# Shaping a nanobody against a DUF3553 protein

The target is a DUF3553 domain-containing protein from unclassified Acidobacteriota, and the sequence used here may be just one domain of it.

Target sequence: MFGYSVGDRVSQAQYGHGTITARNDHHTVIDFDEHGCRTFATRLVRLERSSTSAPSKPVRAKRRAPRRAQLA

The site spans several strands, their adjoining loops and a short helical stretch, with a mix of aromatic, aliphatic, polar and charged side chains. The binder is a nanobody, whose framework carries the variable loops CDR1, CDR2 and CDR3.

Starting binder sequence: QVQLVESGGGLVQAGGSLRLSCAASGSISSDYIMGWYRQAPGKQRELVAVIDSGGSTLYADSVEGRSTISSDNAKNTVYLQLSSLKPEDTAVYYCNANEPWSPGSPIEYDYWGQGTQVTVSS

Co-folded model of the target and the binder:
């Protein structure tokens, strides 16, 4: 969390690799290559640096906004 | 399970305003983050704004100065006021609720609404 900046490539255990697109003391927003844009509490999120490059075009998410649809 | 119900979308003239509402039914922990994302045809879903249970916010640059996110914690409801709307704001707007990972809550819960269409005509 400390030392991360917008544009950094990161990896998160549940969602894999992504790019930080916004950050403040409370919120870290990551655009994940395989799971789309998500927001985490900055003080709680656990990230590692990633050596991967962002996809050159957006990876199409499944039509469902709805991994939650599977949960419901 | 948490269900999110969006309302307030519709057709509006450029320069106009809309207020979106998202009500969560069911139990959400006091450590939630709620917010709004949008997806225009042929584009990736992008952040619009988020707010946590303490009232701290983050806005995408594209809507900064033209949007206000707020919450009514007693009703588990989040509001997004959009003003000075432009045709490029046309999108499906999705509500999201996220209970963040923590040592006391090792499972992240991620809930999405069905989406509400906002169409801005010139």
């Amino acid at each position: 969390m400390f030392g991360y900046s917008v544009g950094d490539r990161v990896s998160q255990a549940q969602y894999g690799h992504g790019t930080i697109t916004a950050r403040n003391d409370h919120h870290t927003v990551i655009d994940f290559d395989e799971h789309g844009c998500r927001t985490f509490a900055t003080r709680l999120v656990r990230l590692e640096r990633s050596s991967t490059s962002a996809p050159s075009k957006p990876v199409r998410a499944k039509r469902r906004a709805p991994r939650r649809a599977q949960l419901a | 399970q948490v269900q999110l119900v969006e309302s307030g979308g519709g057709l509006v003239q450029a320069g106009g305003s809309l207020r979106l509402s998202c009500a969560a039914s069911g139990s959400i922990s006091s450590d939630y983050i709620m917010g709004w994302y949008r997806q225009a045809p042929g584009k990736q879903r992008e952040l619009v704004a988020v707010i946590d249970s303490g009232g701290s916010t983050l806005y995408a640059d594209s809507v900064e100065g033209r949007s206000t996110i707020s919450s009514d914690n007693a009703k588990n409801t989040v509001y997004l006021q959009l003003s000075s709307l432009k045709p490029e704001d046309t999108a499906v707007y999705y509500c999201n609720a996220n209970e963040p990972w923590s040592p006391g809550s090792p499972i992240e819960y991620d809930y999405w609404g069905q989406g509400t269409q906002v169409t801005v005509s010139s």

All structures and binding outcomes here are computed predictions, not measurements. Residues are numbered sequentially along each chain, not by an antibody scheme. Each mutant is compared with the parent, the best design up to that point.

## 1. Positions 56 and 110

Binder S56 lies against target H26 and hydrogen-bonds to it, while its backbone bonds to H27. Binder D110 forms a salt bridge with target R38. What follows from S to L at position 56 together with D to F at position 110?

The mutant ranks far lower and cannot be placed reliably on the target. Both mutations remove polar groups used at the interface, a plausible cause, but their effects cannot be separated.

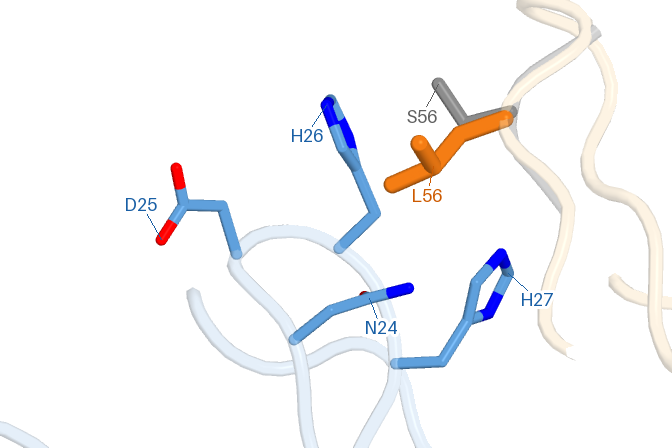
S to L at position 56, overlaid on the parent's pose, with the old side chain gray, the new one orange and target N24, D25, H26 and H27 blue. Throughout, dashed lines are the polar contacts of just the one model drawn; the text counts only contacts that most of the models share.

## 2. Position 52

In CDR2, D52 rests against target H27. How does D to S at position 52 fare?

It underperforms in silico. The pose moves and serine only grazes H27, suggesting that aspartate's extra reach or its charge is useful here.

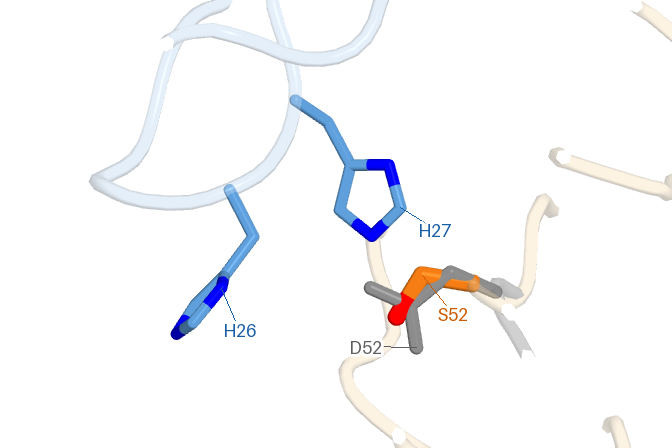
D to S at position 52, beside target H26 and H27.

## 3. Position 58

Binder L58 nestles among target A22, R23, N24, H27 and V29. What does L to A at position 58 do?

Predicted affinity is far lower, and no dependable pose emerges. Alanine's methyl group is probably too small to cover this patch.

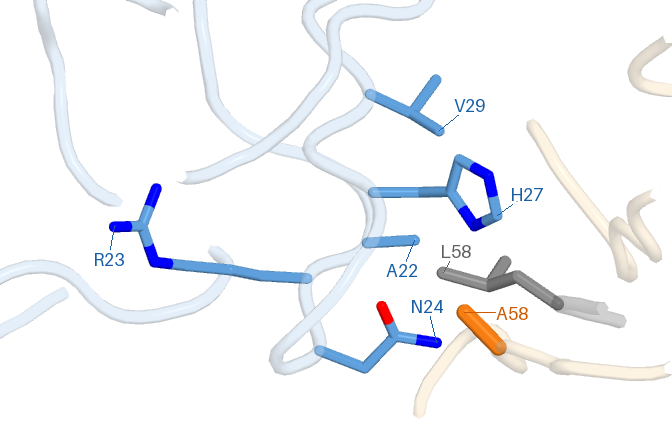
L to A at position 58, with target A22, R23, N24, H27 and V29.

## 4. Position 58 again

The parent still has leucine on that patch. What about L to Q at position 58, a polar side chain of similar size?

This mutant also ranks far lower, again without a reliable pose. Together, alanine and glutamine suggest that the position needs both bulk and nonpolar character.

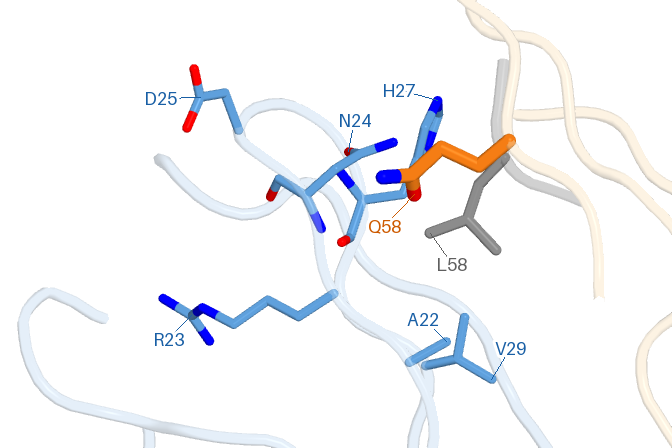
L to Q at position 58, overlaid on the parent's pose near target A22, R23, N24, H27 and V29.

## 5. Position 51

Binder I51 makes only glancing contact with target H27. How does I to Y at position 51 compare?

It ranks lower, so the starting design remains the parent. Tyrosine engages H27 just as faintly. Binder Q44 gains a hydrogen bond to the backbone of target V59, and binder D52 gains one to H27, while the binder's S56 backbone loses its bond to H27. The larger ring may disturb CDR2, but these mixed changes do not clearly explain the result.

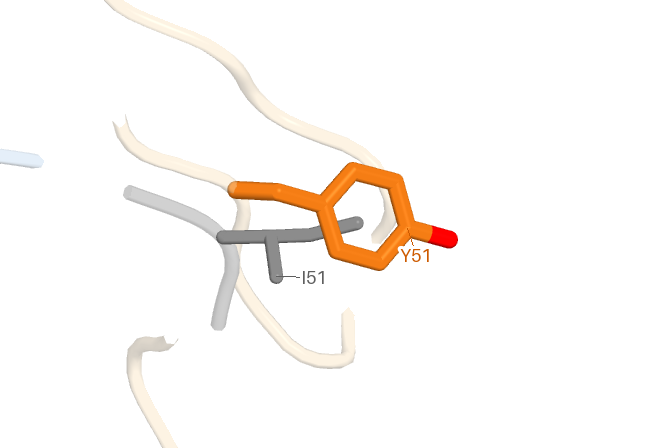
I to Y at position 51, with no target residue near enough to draw.

## 6. Positions 98 and 109

In CDR3, N98 brushes target T39, and Y109 has no lasting target contact. What happens with N to M at position 98 plus Y to L at position 109?

The pair outperforms the parent in silico, and both mutations are carried forward. M98 lies against target R38, while L109 still lacks a steady partner. Binder E108 now meets target Q14, and binder D110 hydrogen-bonds to target Y15. Methionine may suit the hydrocarbon stem of arginine, although either mutation could account for the gain.

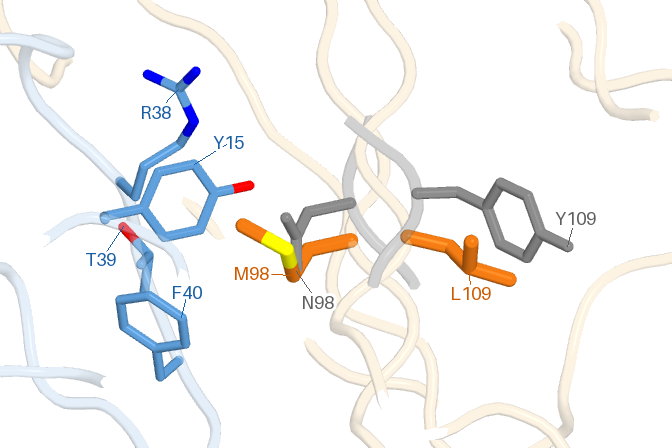
N to M at position 98 and Y to L at position 109, with target Y15, R38, T39 and F40.

## 7. Position 108

Binder E108 touches target Q14 and F40, and its backbone hydrogen-bonds to Q14. What is the effect of E to W at position 108?

Predicted affinity is higher, making this mutant the parent. Tryptophan keeps the backbone bond and spreads across target F40, A41, L44 and V45. As the pose adjusts, binder D31 reaches L44, binder M98 reaches F40, and the binder's G104 backbone bonds to target R46. A broad aromatic ring likely suits this nonpolar surface better than a carboxylate does.

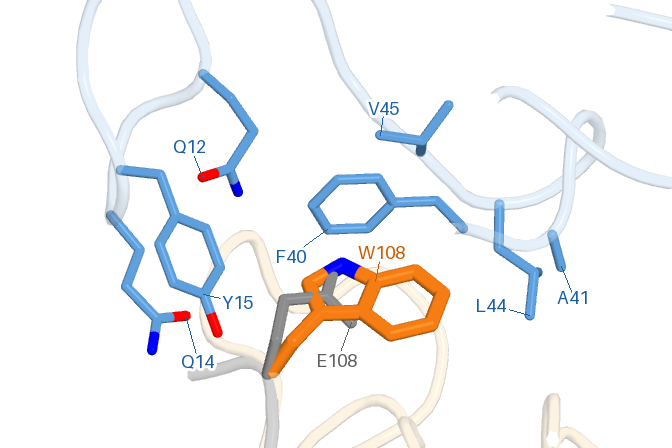
E to W at position 108, with target Q14, F40, A41, L44 and V45.

## 8. Positions 100 and 110

Binder P100 skims target L44, while binder D110 hydrogen-bonds to target Y15 and pairs with R38. Where does P to F at position 100 with D to E at position 110 rank?

It ranks about level with the parent and is not kept. F100 leans on L44, and E110 keeps both polar interactions while pressing against target Y15 and A65. Binder M98 and W101 gain contact with target Y15 and L71, respectively. However, binder L58 leaves target R23, and the backbone bonds from binder G104 to target R46 and binder P106 to target Q12 disappear. Gains and losses may cancel.

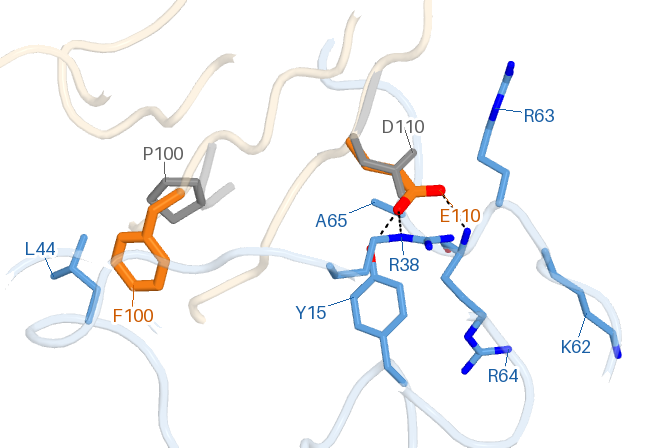
P to F at position 100 and D to E at position 110, with the parent overlaid on the new pose near target Y15, R38, L44 and A65.

## 9. Position 100

With the parent's proline still scarcely reaching target L44, what does P to F at position 100 do alone?

Predicted affinity is essentially unchanged, and proline stays. Phenylalanine again meets L44, and the same backbone bonds from binder G104 and P106 vanish. Closer packing seems to come at a cost to the shape of CDR3.

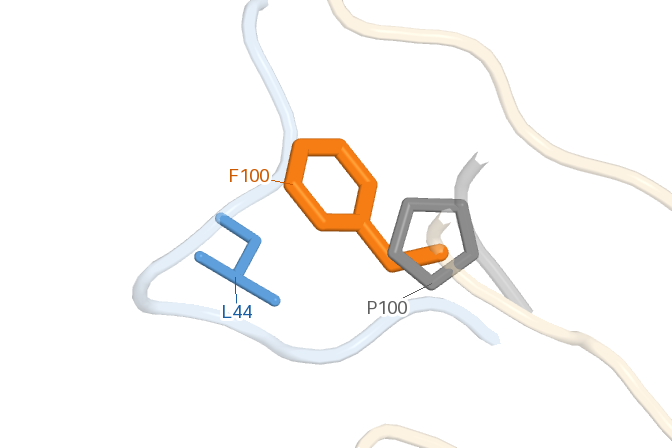
P to F at position 100 beside target L44, with the parent overlaid on the new pose.

## 10. Position 50

Binder V50 sits against target H27 and T39. What comes of V to T at position 50, which exchanges a methyl for a hydroxyl?

The mutant ranks higher and becomes the parent. Threonine stays against T39 and hydrogen-bonds to H27. Elsewhere, binder M98 gains contact with target Y15, and binder S56 loses its hydrogen bond to target H26. The likely benefit is a polar partner for H27 with little change in shape.

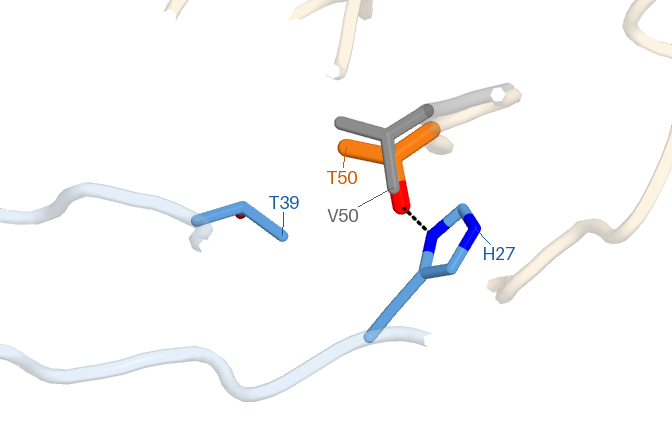
V to T at position 50, with target H27 and T39.

## 11. Position 98

Binder M98 now lies among target Y15, R38 and F40. How does M to D at position 98, placing an acid near that arginine, perform?

It underperforms in silico, so methionine stays. Aspartate forms no salt bridge and merely brushes target T39, while binder W112 loses contact with R38. Asparagine is similarly detached in the starting design, so this spot appears to favor a long nonpolar side chain.

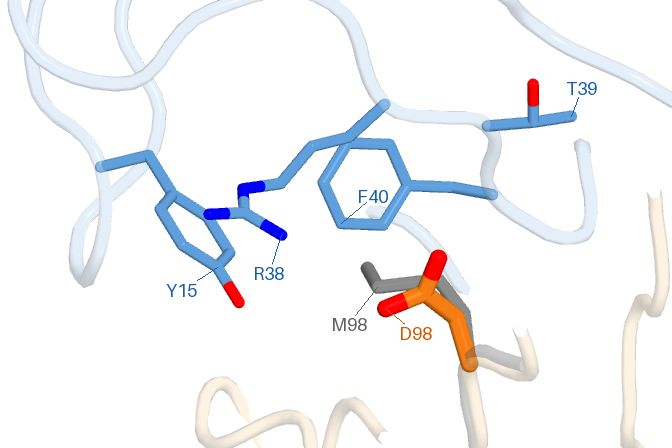
M to D at position 98, with target Y15, R38, T39 and F40.

## 12. Position 107

Binder I107 only just reaches target Q14. What does I to M at position 107 change?

The ranking holds about steady, and the parent is retained. Methionine makes fuller contact with Q14, but touching this polar loop residue apparently adds little.

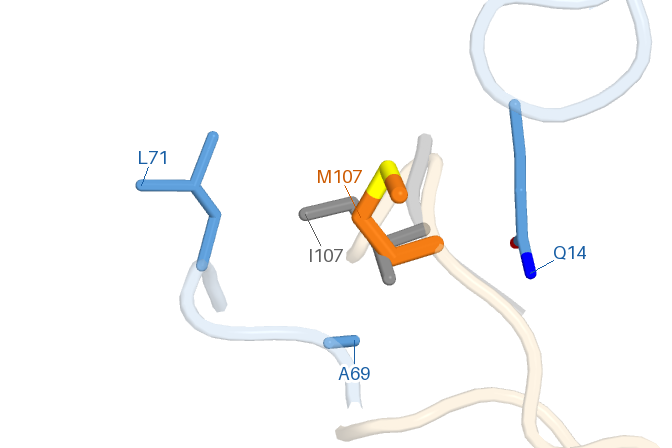
I to M at position 107, with target Q14, A69 and L71.

## 13. Position 33

In CDR1, I33 contacts target H27, T39, F40 and A41. How does I to V at position 33 turn out?

The mutant performs on a par with the parent in silico and is not adopted. Valine keeps T39 and A41 but gives up H27 and F40, suggesting that isoleucine's extra carbon contributes little.

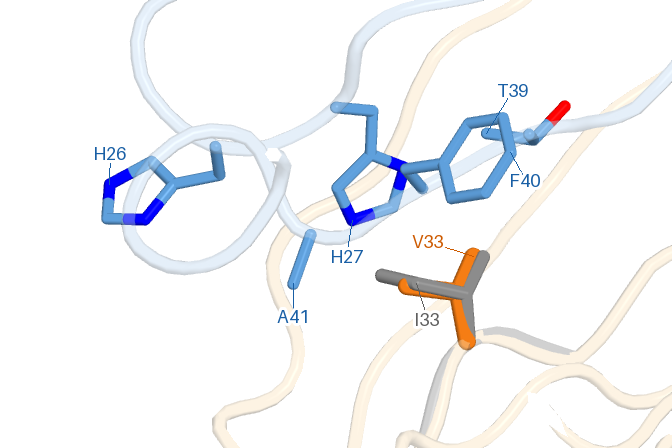
I to V at position 33, with target H27, T39, F40 and A41.

## 14. Positions 31 and 108

Binder D31 forms a salt bridge with target R43 and touches L44. Binder W108 covers target F40, A41, L44 and V45, with a backbone bond to Q14. What results from D to G at position 31 and W to V at position 108?

Predicted affinity is far lower. G31 has no stable contact, and V108 retains only the backbone bond. In the altered pose, binder L58 gains target N24, but binder P100 loses the contact it now makes with L44, and binder S56 and P106 lose their backbone bonds to the target. Losing both the salt bridge and the aromatic cover is the likely cause, with each mutation's share unknown.

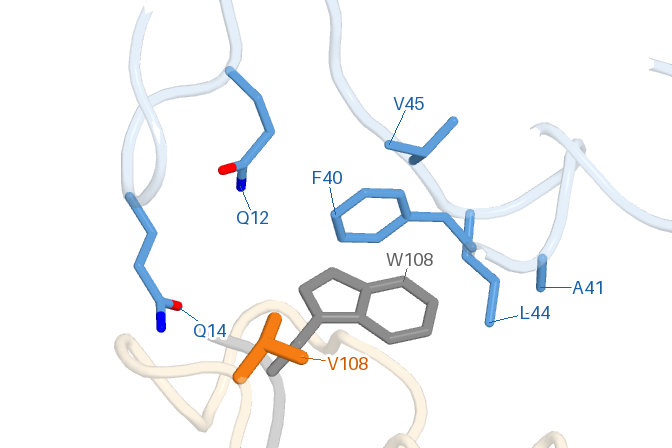
W to V at position 108, with target Q14, F40, A41, L44 and V45.

## 15. Position 107 again

The parent's I107 remains at the fringe of target Q14. How does I to L at position 107 compare?

The two rank about equally, and isoleucine stays. Like methionine, leucine settles against Q14 without evident benefit, so this contact seems to matter little.

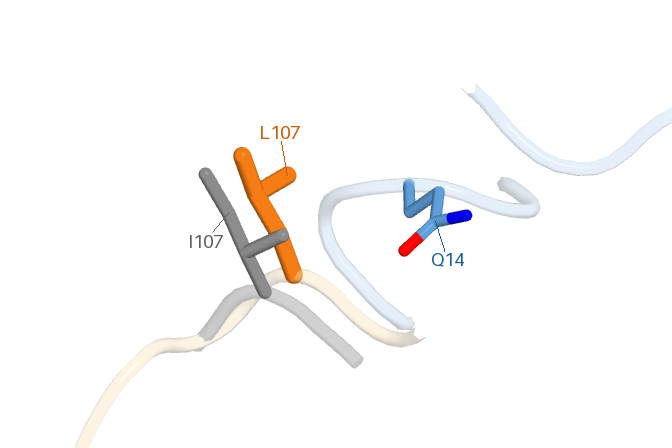
I to L at position 107, beside target Q14.

## 16. Position 31

Binder D31 pairs with target R43 and rests against L44. What follows from D to E at position 31?

Predicted affinity is about the same, and the parent stands. Glutamate preserves both interactions, presumably because the flexible charged pair can accommodate its extra length.

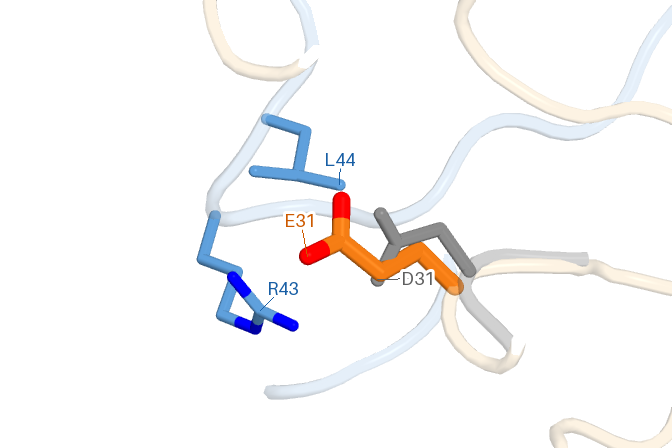
D to E at position 31, with target R43 and L44.

## 17. Positions 98 and 106

Binder M98 contacts target Y15, R38 and F40, and the binder's P106 backbone bonds to target Q12. What happens when M to D at position 98 is combined with P to Y at position 106?

The mutant ranks far lower. Y106 keeps the backbone bond and meets target A13 and R46, but D98 only grazes target R38 and T39. Binder P100, W108 and W112 lose contact with target L44, V45 and R38, respectively. The drop exceeds that for aspartate alone, hinting that replacing proline unsettles CDR3 in this setting, though tyrosine is never tested by itself.

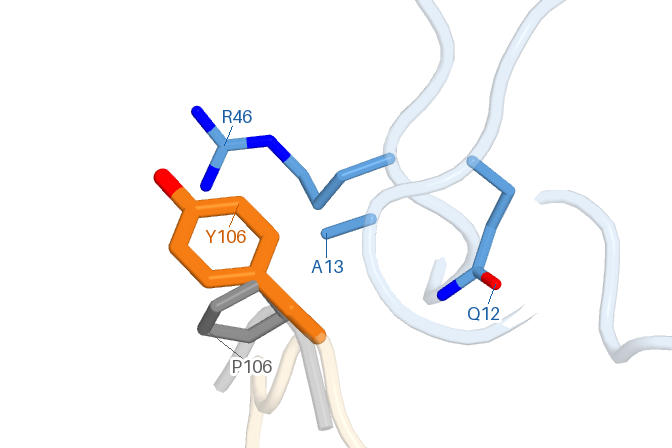
P to Y at position 106, with target Q12, A13 and R46.

## The resulting design

Mutant 10 is the best overall, ranking far higher than the start, with a confidently predicted interface. It carries V to T at position 50, N to M at position 98, E to W at position 108 and Y to L at position 109.

Final binder sequence: QVQLVESGGGLVQAGGSLRLSCAASGSISSDYIMGWYRQAPGKQRELVATIDSGGSTLYADSVEGRSTISSDNAKNTVYLQLSSLKPEDTAVYYCNAMEPWSPGSPIWLDYWGQGTQVTVSS

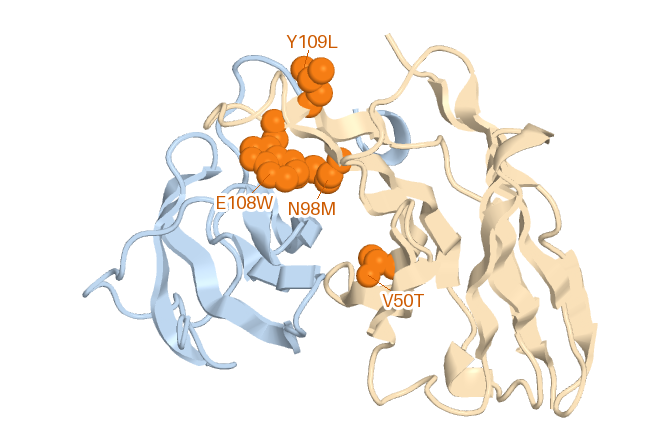
The whole final complex, with the target pale blue, the binder pale orange and side chains that differ from the start as orange spheres.

## What this target wants from a binder

The predictions favor substantial nonpolar side chains at the main anchors: binder L58 against target A22, R23, H27 and V29; binder M98 among target Y15, R38 and F40; and binder W108 across target F40, A41, L44 and V45. They also favor a small hydrogen-bonding residue, threonine, at binder position 50 beside target H27.

The highest-ranked designs keep acids at binder positions 31 and 110, facing target R43 and R38, and either D or E appears acceptable. Framework Y37 hydrogen-bonds to target T39 in both the starting and final designs, though its importance is untested. Binder positions 33, 100 and 107 tolerate the nonpolar alternatives tried, without gain.

The predictions disfavor shrinking binder position 58 or making it polar, a short acid at 98, serine at 52 and tyrosine at 51. They also weigh against making 56 and 110 hydrophobic together, or trimming 31 and 108 together.